# Interface edits in an antibody Fv against a STAS/SEC14 protein

The target is a STAS/SEC14 domain-containing protein from Bacillota.

Target sequence, whose residues carry no prefix: MLNRKSPGGSMFPYYYKGGEIHCLKFGSMYQRYDDFLKVMIAEEEFIRSTHKQLRVWVDFYKTDLKQEGLVVFVDFLLRIQEQLVKLSIVGLSFSNVYRCKKLLKKAGITLPVQFFKDPEDAKTWLVHERA

Starting Fv, numbered sequentially along its heavy (H:) and light (L:) chains: VH: QVQLVQSGAEVKKPGASVKVSCKASGYINPMDSIHWVRQAPGQGLEWMGRIYLIADYAKYAPRLQDRVTMTRDTSTSTVYMELSSLRSEDTAVYYCARDDRSLPMGYWGQGTTVTVSS VL: DVVMTQSPLSLPVTLGQPASISCKSSQSLLFFFGINYLHWFQQRPGQSPRRLIYKASRRDSGVPDRFSGSGSGTDFTLKISRVEAEDVGVYYCMQDFYDPLTFGQGTRLEIK

Folding the sequences together gives this model.
Amino acid sequence: MLNRKSPGGSMFPYYYKGGEIHCLKFGSMYQRYDDFLKVMIAEEEFIRSTHKQLRVWVDFYKTDLKQEGLVVFVDFLLRIQEQLVKLSIVGLSFSNVYRCKKLLKKAGITLPVQFFKDPEDAKTWLVHERA
Amino acid sequence: QVQLVQSGAEVKKPGASVKVSCKASGYINPMDSIHWVRQAPGQGLEWMGRIYLIADYAKYAPRLQDRVTMTRDTSTSTVYMELSSLRSEDTAVYYCARDDRSLPMGYWGQGTTVTVSS
Amino acid sequence: DVVMTQSPLSLPVTLGQPASISCKSSQSLLFFFGINYLHWFQQRPGQSPRRLIYKASRRDSGVPDRFSGSGSGTDFTLKISRVEAEDVGVYYCMQDFYDPLTFGQGTRLEIK
């Protein structure tokens, strides 16, 4: 397996404290919803091509998602859930954390999902935390 | 209801190009791709590639990647497939087919006949 | 490329009798949780293809329950429990686990 960059710019594979993790860099898109969709599509294609189960964290810092954006994000998770061991999320506003939790429950997602303020906590949880 | 309506039949000479359109109506999940699949007379199905309506992301079958280009017009919900340097063996019915909530090719267009002859 | 091999290529069947179509892939299509990325399509004469079965065994909406899919890994089967006149056409298996996506050669089902 060769080192490479994912479409969102993350090194792949990437190791944090001895565990392999993948970052979905969905941050710094502000209100540019089309840019968010484009990177998410590209990352889905990339993840499928790996044929691996992954521990993933998602960075939303400085990306302002409305309800529609959260719905599409949860649909994205459903589409790739067979490839996800656990998922941590940073950078959502308090209101968007609440909305995201409701959408995850409604969609019936069963994989472990956790929300964090600090990216270091999100990454640590992926490699050392049980679901 | 999702429908895919393709442009009409084309007759082309060898060496020319053809551009086939596929207009999607109804709700379109931006995460679903649209595929192009062709079928030569009396033959089976051949995948040509896929494209997304909302993104500049396309993936092509290696056999065709030098000659095929897929594009989109998000404002009209239309995707295009252009095949260049046409040969007689490119004579086929060309289909667009859209995923249905990540399940492949749940919706198909009516097909577009392209005939390449001198 | 993943090669999908169907047998038989021509399948004459008496009305009301069962039919069985085999599809073999050159690579395993089995992923975690028992999911197989193998799908079956039907093309009636003069029509566009239609998906019948997805992920090896799941019937699409509106597909009669006389159609069933089975198999795993490299070996898959489509069965029709009682063939009806409307089932005439060509049946294709297709994999979407690896790029490029590939179809089998097709099996032409005809009524004797």

All structures and outcomes here come from comparing computed models, not from measurements.

## Step 1: H:M31Y

Q: H:Met31 in CDR-H1 nestles against the target's Met40, Ile41, Val72, Phe76 and Arg79, with a backbone hydrogen bond to Arg79. Does H:M31Y compromise predicted binding relative to the starting design?

A: Yes, it does, so the starting design remains the current lead. The variant cannot be placed reliably on the target. A flexible methionine probably fits this largely hydrophobic patch better than a bulky, rigid ring.

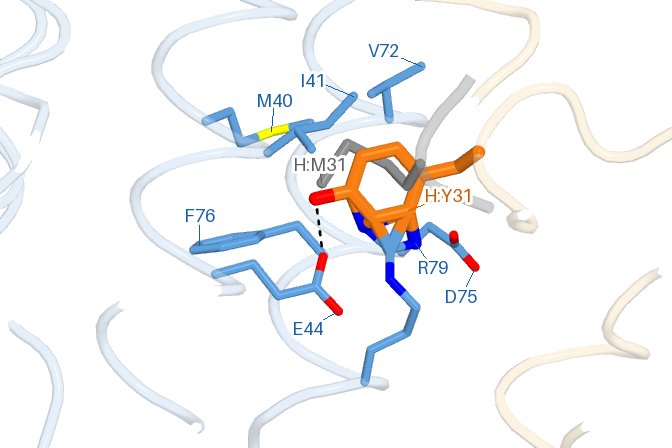
H:M31Y is shown with the old side chain gray, the new one orange, and target residues, including Met40, Ile41, Val72, Phe76 and Arg79, blue. Only one of the repeated predictions is pictured each time, with dashes for its possible hydrogen bonds; only those that persist from model to model count as bonds in the text.

## Step 2: L:F97R

Q: L:Phe97 in CDR-L3 rests against the target's His51. Would the L:F97R variant be preferred over the current lead?

A: No, the lead is predicted to bind far better. No dependable binding geometry emerges for the variant. Histidine pairs well with aromatic rings, and a long, charged arginine is likely a poor substitute.

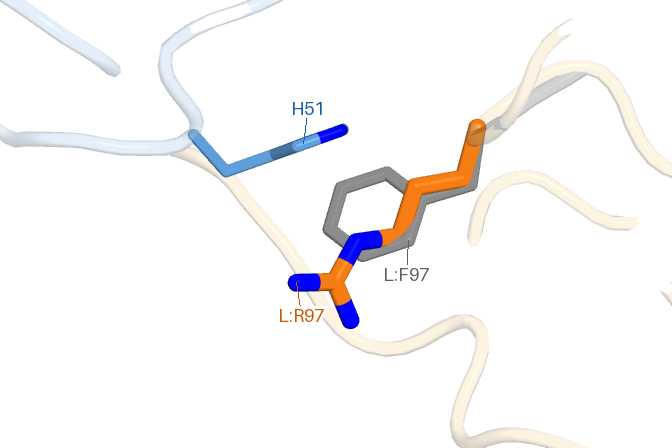
L:F97R is overlaid on the earlier design's pose beside target His51.

## Step 3: H:Y57R

Q: H:Tyr57 in CDR-H2 lies against the target's Glu45. Would H:Y57R bind better or worse than the current lead?

A: Far worse, according to the prediction, so tyrosine stays. Arginine could in principle pair with the glutamate, but the model is too uncertain to show its contacts. Losing the ring's flat surface may cost more than the charge offers.

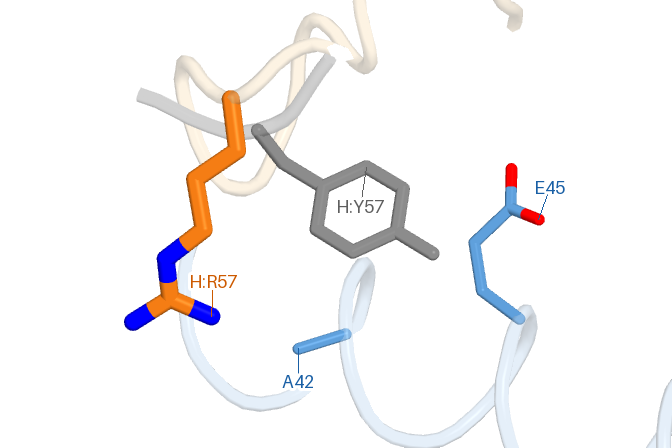
H:Y57R is overlaid on the earlier design's pose near target Ala42 and Glu45.

## Step 4: L:F32P

Q: L:Phe32 in CDR-L1 contacts Gln53 in a target loop. Does L:F32P show enhanced predicted affinity over the current lead?

A: No, it is diminished, and the edit is dropped. The variant's placement is uncertain. Proline restricts the backbone and removes an amide hydrogen, which may distort this part of CDR-L1.

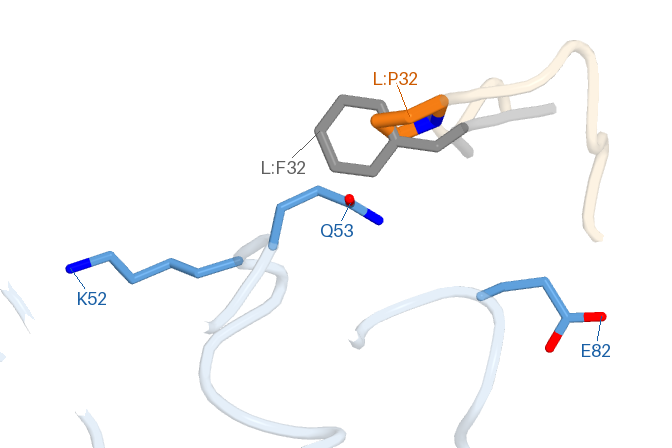
L:F32P appears with target Lys52, Gln53 and Glu82.

## Step 5: H:I54L

Q: H:Ile54 in CDR-H2 sits against Leu37 on a target helix. Is H:I54L a help, a hindrance, or neither for binding?

A: A predicted help, and this variant becomes the current lead. The leucine only grazes Leu37, and H:Ala55 loosens its contact with Lys38. However, H:Asp56 gains a salt bridge to Lys38, and H:Asn29 a hydrogen bond to Arg79. The benefit therefore seems indirect: moving the side chain's branch point may let nearby polar groups settle more favorably.

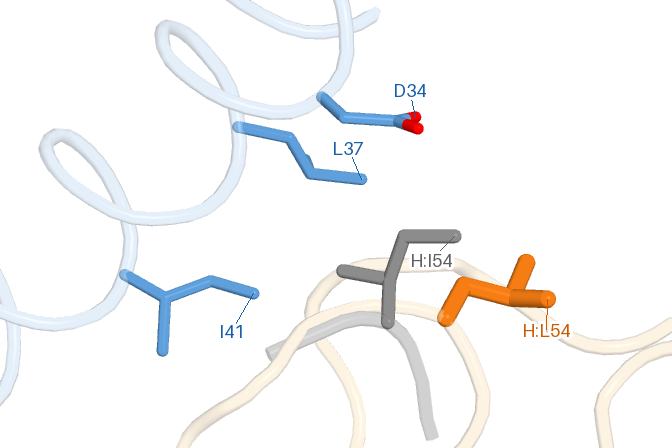
H:I54L appears with target Asp34, Leu37 and Ile41.

## Step 6: L:F33K

Q: L:Phe33 in CDR-L1 leans on the target's Glu82. Does L:F33K compromise predicted binding relative to the current lead?

A: No, it roughly matches the lead, which stays unchanged. Lysine brushes Gln81 and Glu82 without forming a salt bridge, and the two polar links gained in step 5 disappear. The even result suggests that this ring is dispensable.

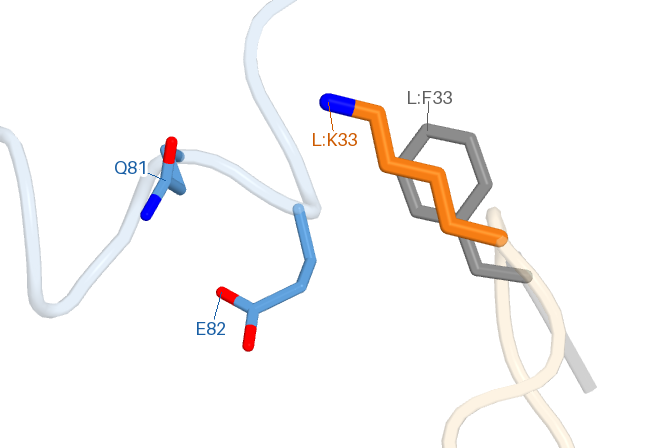
L:F33K appears with target Gln81 and Glu82.

## Step 7: H:Y57L

Q: In the current lead, H:Tyr57 spans the target's Ile41, Ala42 and Glu45. Would the H:Y57L variant be preferred for engaging the target?

A: No, the lead is expected to bind far better. The variant has no trustworthy docked arrangement. With leucine and arginine both faring badly, this helical surface seems to call for a broad ring, beyond simple hydrophobicity or opposite charge.

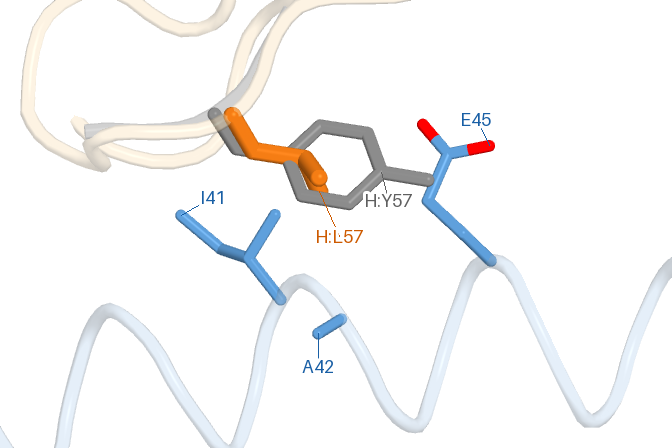
H:Y57L is overlaid on the earlier design's pose near target Ile41, Ala42 and Glu45.

## Step 8: H:A55G/L:Y37F

Q: H:Ala55 in CDR-H2 lightly touches the target's Leu37, Lys38 and Ile41, while L:Tyr37 in CDR-L1 skims Arg48 and Glu82. Would H:A55G/L:Y37F bind better or worse than the current lead?

A: Far worse in the model, and neither edit is kept. The new contacts cannot be read reliably. Glycine may loosen its loop, and phenylalanine lacks a potentially useful hydroxyl, but the two effects cannot be separated.

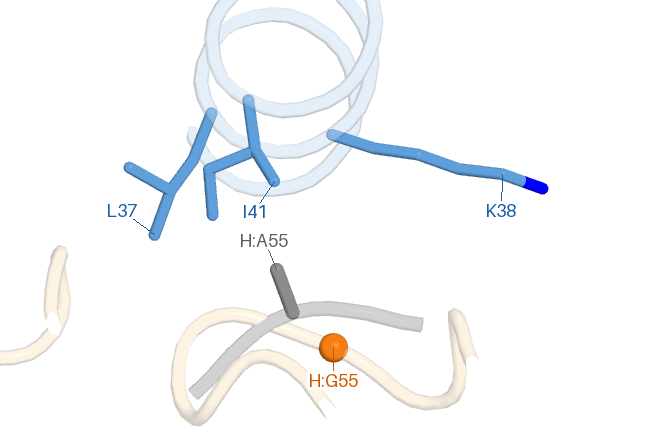
H:A55G is overlaid on the earlier design's pose near target Leu37, Lys38 and Ile41.

## Step 9: H:S102D/L:I35M

Q: H:Ser102 in CDR-H3 meets the target's Arg79, and L:Ile35 in CDR-L1 meets Glu82. Does H:S102D/L:I35M show enhanced predicted affinity over the current lead?

A: No, it is greatly diminished, and both edits are dropped. The complex is too uncertain to reveal whether aspartate reaches Arg79. An extra acid might repel H:Asp32, already that arginine's partner, or methionine might fit poorly. Either edit could be responsible.

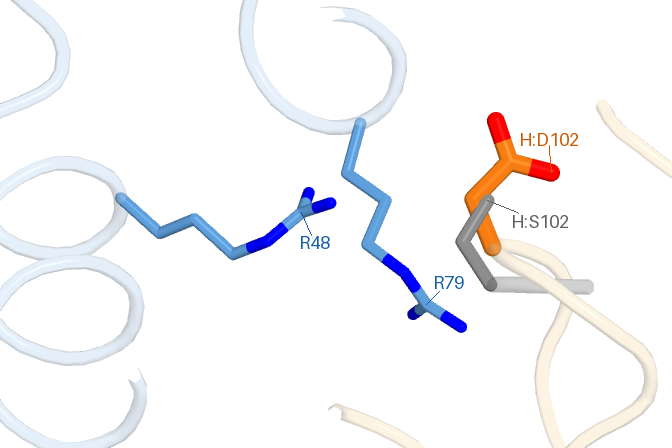
H:S102D is overlaid on the earlier design's pose near target Arg48 and Arg79.

## Step 10: H:S33P

Q: H:Ser33 in CDR-H1 makes no consistent contact with the target. What is the verdict on H:S33P: a help, a hindrance, or neither?

A: A help to predicted binding, and it joins the current lead. Proline has no lasting target contact either, but H:Pro30 gains packing against Val72. A stiffer backbone here plausibly holds the neighboring contact residues in a useful shape.

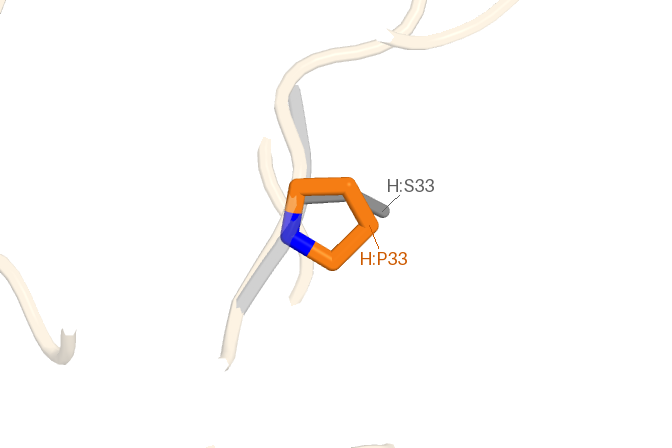
H:S33P is shown with no target residue close enough to draw.

## Step 11: H:N29S/L:F33K

Q: H:Asn29 in CDR-H1 hydrogen-bonds to the target's Asp75, and L:Phe33 still lies against Glu82. Does H:N29S/L:F33K compromise binding relative to the current lead?

A: No, it is a predicted improvement, and both edits carry forward. Serine preserves the Asp75 bond, while lysine just reaches Gln53. H:Met31 trades packing on Arg79 for Asp75, and salt bridges form from H:Asp99 to Arg79 and from L:Lys55 to Glu82. The shorter serine may allow a closer fit. L:F33K alone made little difference earlier, but the lead has since changed, so the credit stays with the pair.

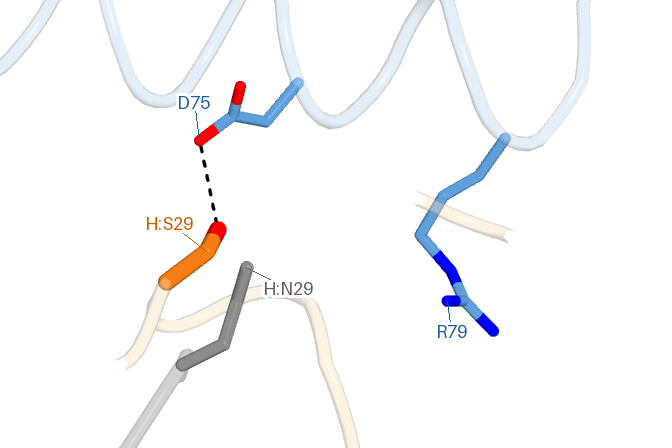
H:N29S appears with target Asp75 and Arg79.

## Step 12: L:D99K

Q: L:Asp99 in CDR-L3 sits near the target's Glu45, bringing two negative charges together. Would the L:D99K variant be preferred over the current lead?

A: No, the lead is predicted to bind far better. Lysine does form a salt bridge with Glu45, which also gains a hydrogen bond from H:Tyr57 and contact with H:Lys59, though it loses its bond to H:Tyr52. L:Phe32 additionally reaches Lys52. These contacts do not explain so large a setback. One possibility is that lysine crowds positive charge near H:Arg50, already paired with Glu45.

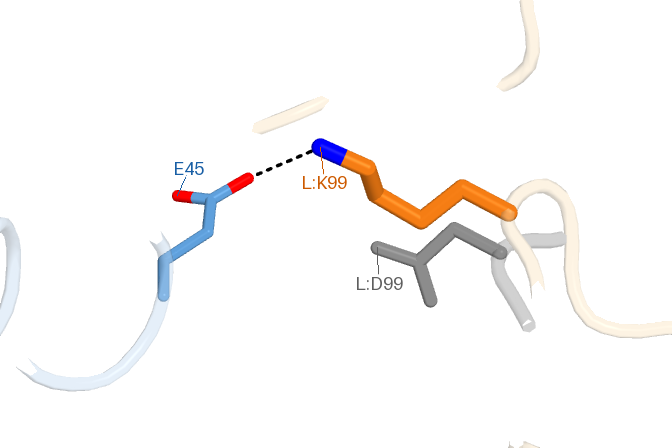
L:D99K appears with target Glu45.

## Step 13: H:Y57R

Q: H:Tyr57 still covers Ile41, Ala42 and Glu45, in a binder that has changed since step 3. Would H:Y57R now bind better or worse than the current lead?

A: Predicted binding is again far worse, and tyrosine stays. Arginine covers the same residues and forms a salt bridge to Glu45. H:Met31 also regains packing on Arg79, and L:Asp99 is no longer close to Glu45. These favorable-looking changes leave the result unexplained, though immobilizing a flexible arginine and stripping its water may be costly.

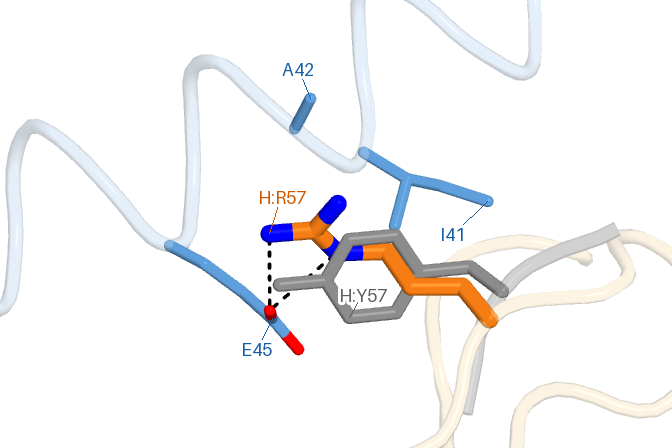
H:Y57R appears with target Ile41, Ala42 and Glu45.

## Step 14: L:F32D/L:F97Y

Q: L:Phe32 and L:Phe97 rest on the same target loop, at Gln53 and His51 respectively. Does L:F32D/L:F97Y show enhanced predicted affinity over the current lead?

A: Yes, and the pair is adopted. L:Tyr97 keeps a ring against His51, while L:Asp32 has only a glancing contact with Gln53. New salt bridges join L:Asp96 to Arg48 and H:Lys59 to Glu45, and H:Tyr57 takes over the Glu45 hydrogen bond from H:Tyr52. This richer polar network may explain the gain, although neither edit can be credited alone.

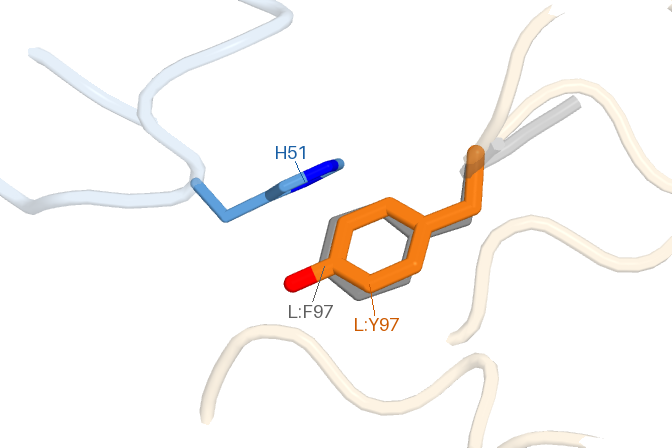
L:F97Y appears with target His51.

## Step 15: L:I35V

Q: L:Ile35 in CDR-L1 presses against the target's Glu82. Is L:I35V a help, a hindrance, or neither for predicted binding?

A: Neither, really, so the current lead keeps isoleucine. Valine maintains the Glu82 contact, suggesting that the smaller branched side chain suffices. H:Asp56 gains a salt bridge to Lys38 and L:Asp32 settles against Gln53, without a net benefit.

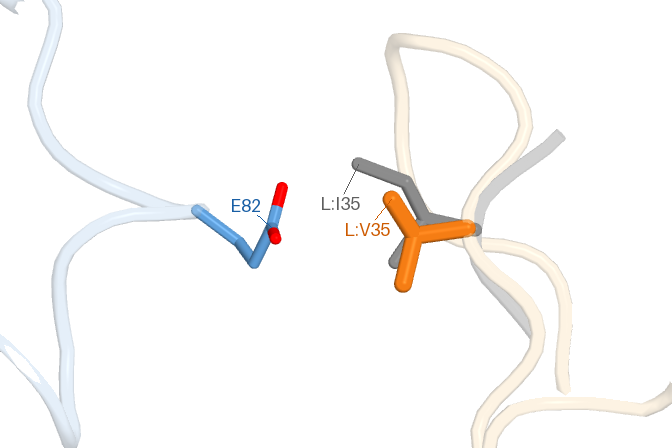
L:I35V appears with target Glu82.

## Step 16: H:Y57R

Q: H:Tyr57 now hydrogen-bonds to Glu45 while lying across Ile41, Ala42 and Glu45. Does H:Y57R compromise predicted binding relative to the current lead?

A: Yes, it does, and the lead stands. Arginine retains the packing and makes a salt bridge to Glu45. H:Tyr52 recovers its Glu45 bond, H:Met31 reaches Glu44, and L:Asp99 no longer sits near Glu45. Again the contacts do not account for the loss, which may reflect a preference for the rigid ring.

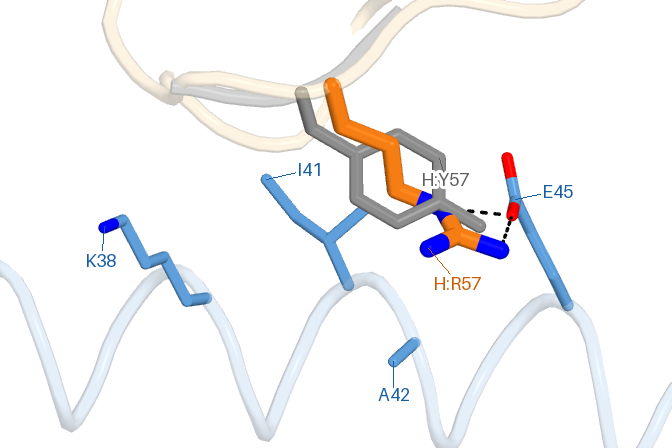
H:Y57R appears with target Lys38, Ile41, Ala42 and Glu45.

## The resulting design

The best design is the one from step 14, carrying H:N29S/H:S33P/H:I54L/L:F32D/L:F33K/L:F97Y. It is predicted to bind far better than the starting Fv, and its interface is modelled with confidence.

Final sequence: VH: QVQLVQSGAEVKKPGASVKVSCKASGYISPMDPIHWVRQAPGQGLEWMGRIYLLADYAKYAPRLQDRVTMTRDTSTSTVYMELSSLRSEDTAVYYCARDDRSLPMGYWGQGTTVTVSS VL: DVVMTQSPLSLPVTLGQPASISCKSSQSLLFDKGINYLHWFQQRPGQSPRRLIYKASRRDSGVPDRFSGSGSGTDFTLKISRVEAEDVGVYYCMQDYYDPLTFGQGTRLEIK

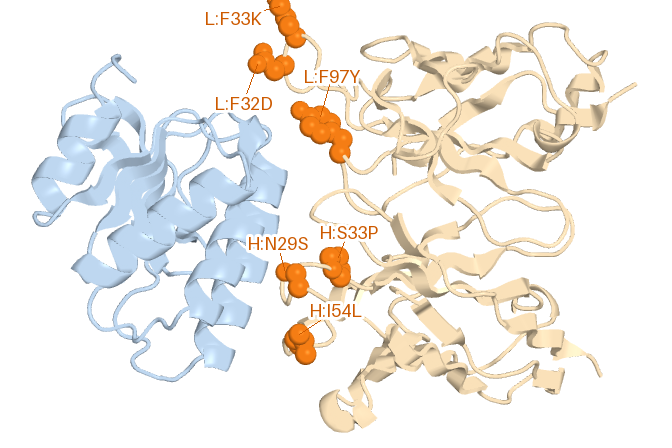
The whole final complex shows the target in pale blue, the binder in pale orange, and side chains that differ from the start as orange spheres.

## What this target wants from a binder

On the target's helices, the predictions favor nonpolar packing by H:Pro30 against Leu37 and Val72, and by a flexible H:Met31 among Met40, Ile41, Val72 and Phe76. They consistently prefer H:Tyr57 to the alternatives tried over Ile41, Ala42 and Glu45, with H:Tyr52 also covering Ile41. At the target loop around His51, the favored design presents aromatic rings: L:Phe31, L:Tyr97 and L:Tyr98.

Polar partners complete the modelled interface. H:Asp32 and H:Asp99 pair with Arg79, H:Arg50 and H:Lys59 with Glu45, L:Asp96 with Arg48, and L:Lys55 with Glu82, while the small H:Ser29 hydrogen-bonds to Asp75. Those charged positions were never varied, so their individual worth is untested. H:Pro33 and H:Leu54 appear to help indirectly, and the rings of L:Phe32 and L:Phe33 can be given up.

The predictions disfavor tyrosine in place of H:Met31, proline in place of L:Phe32, arginine in place of L:Phe97, and arginine or leucine in place of H:Tyr57, along with the pairs H:A55G/L:Y37F and H:S102D/L:I35M. They also argue against adding more positive charge at Glu45: both L:D99K and H:Y57R can form a salt bridge there, yet both lower predicted binding.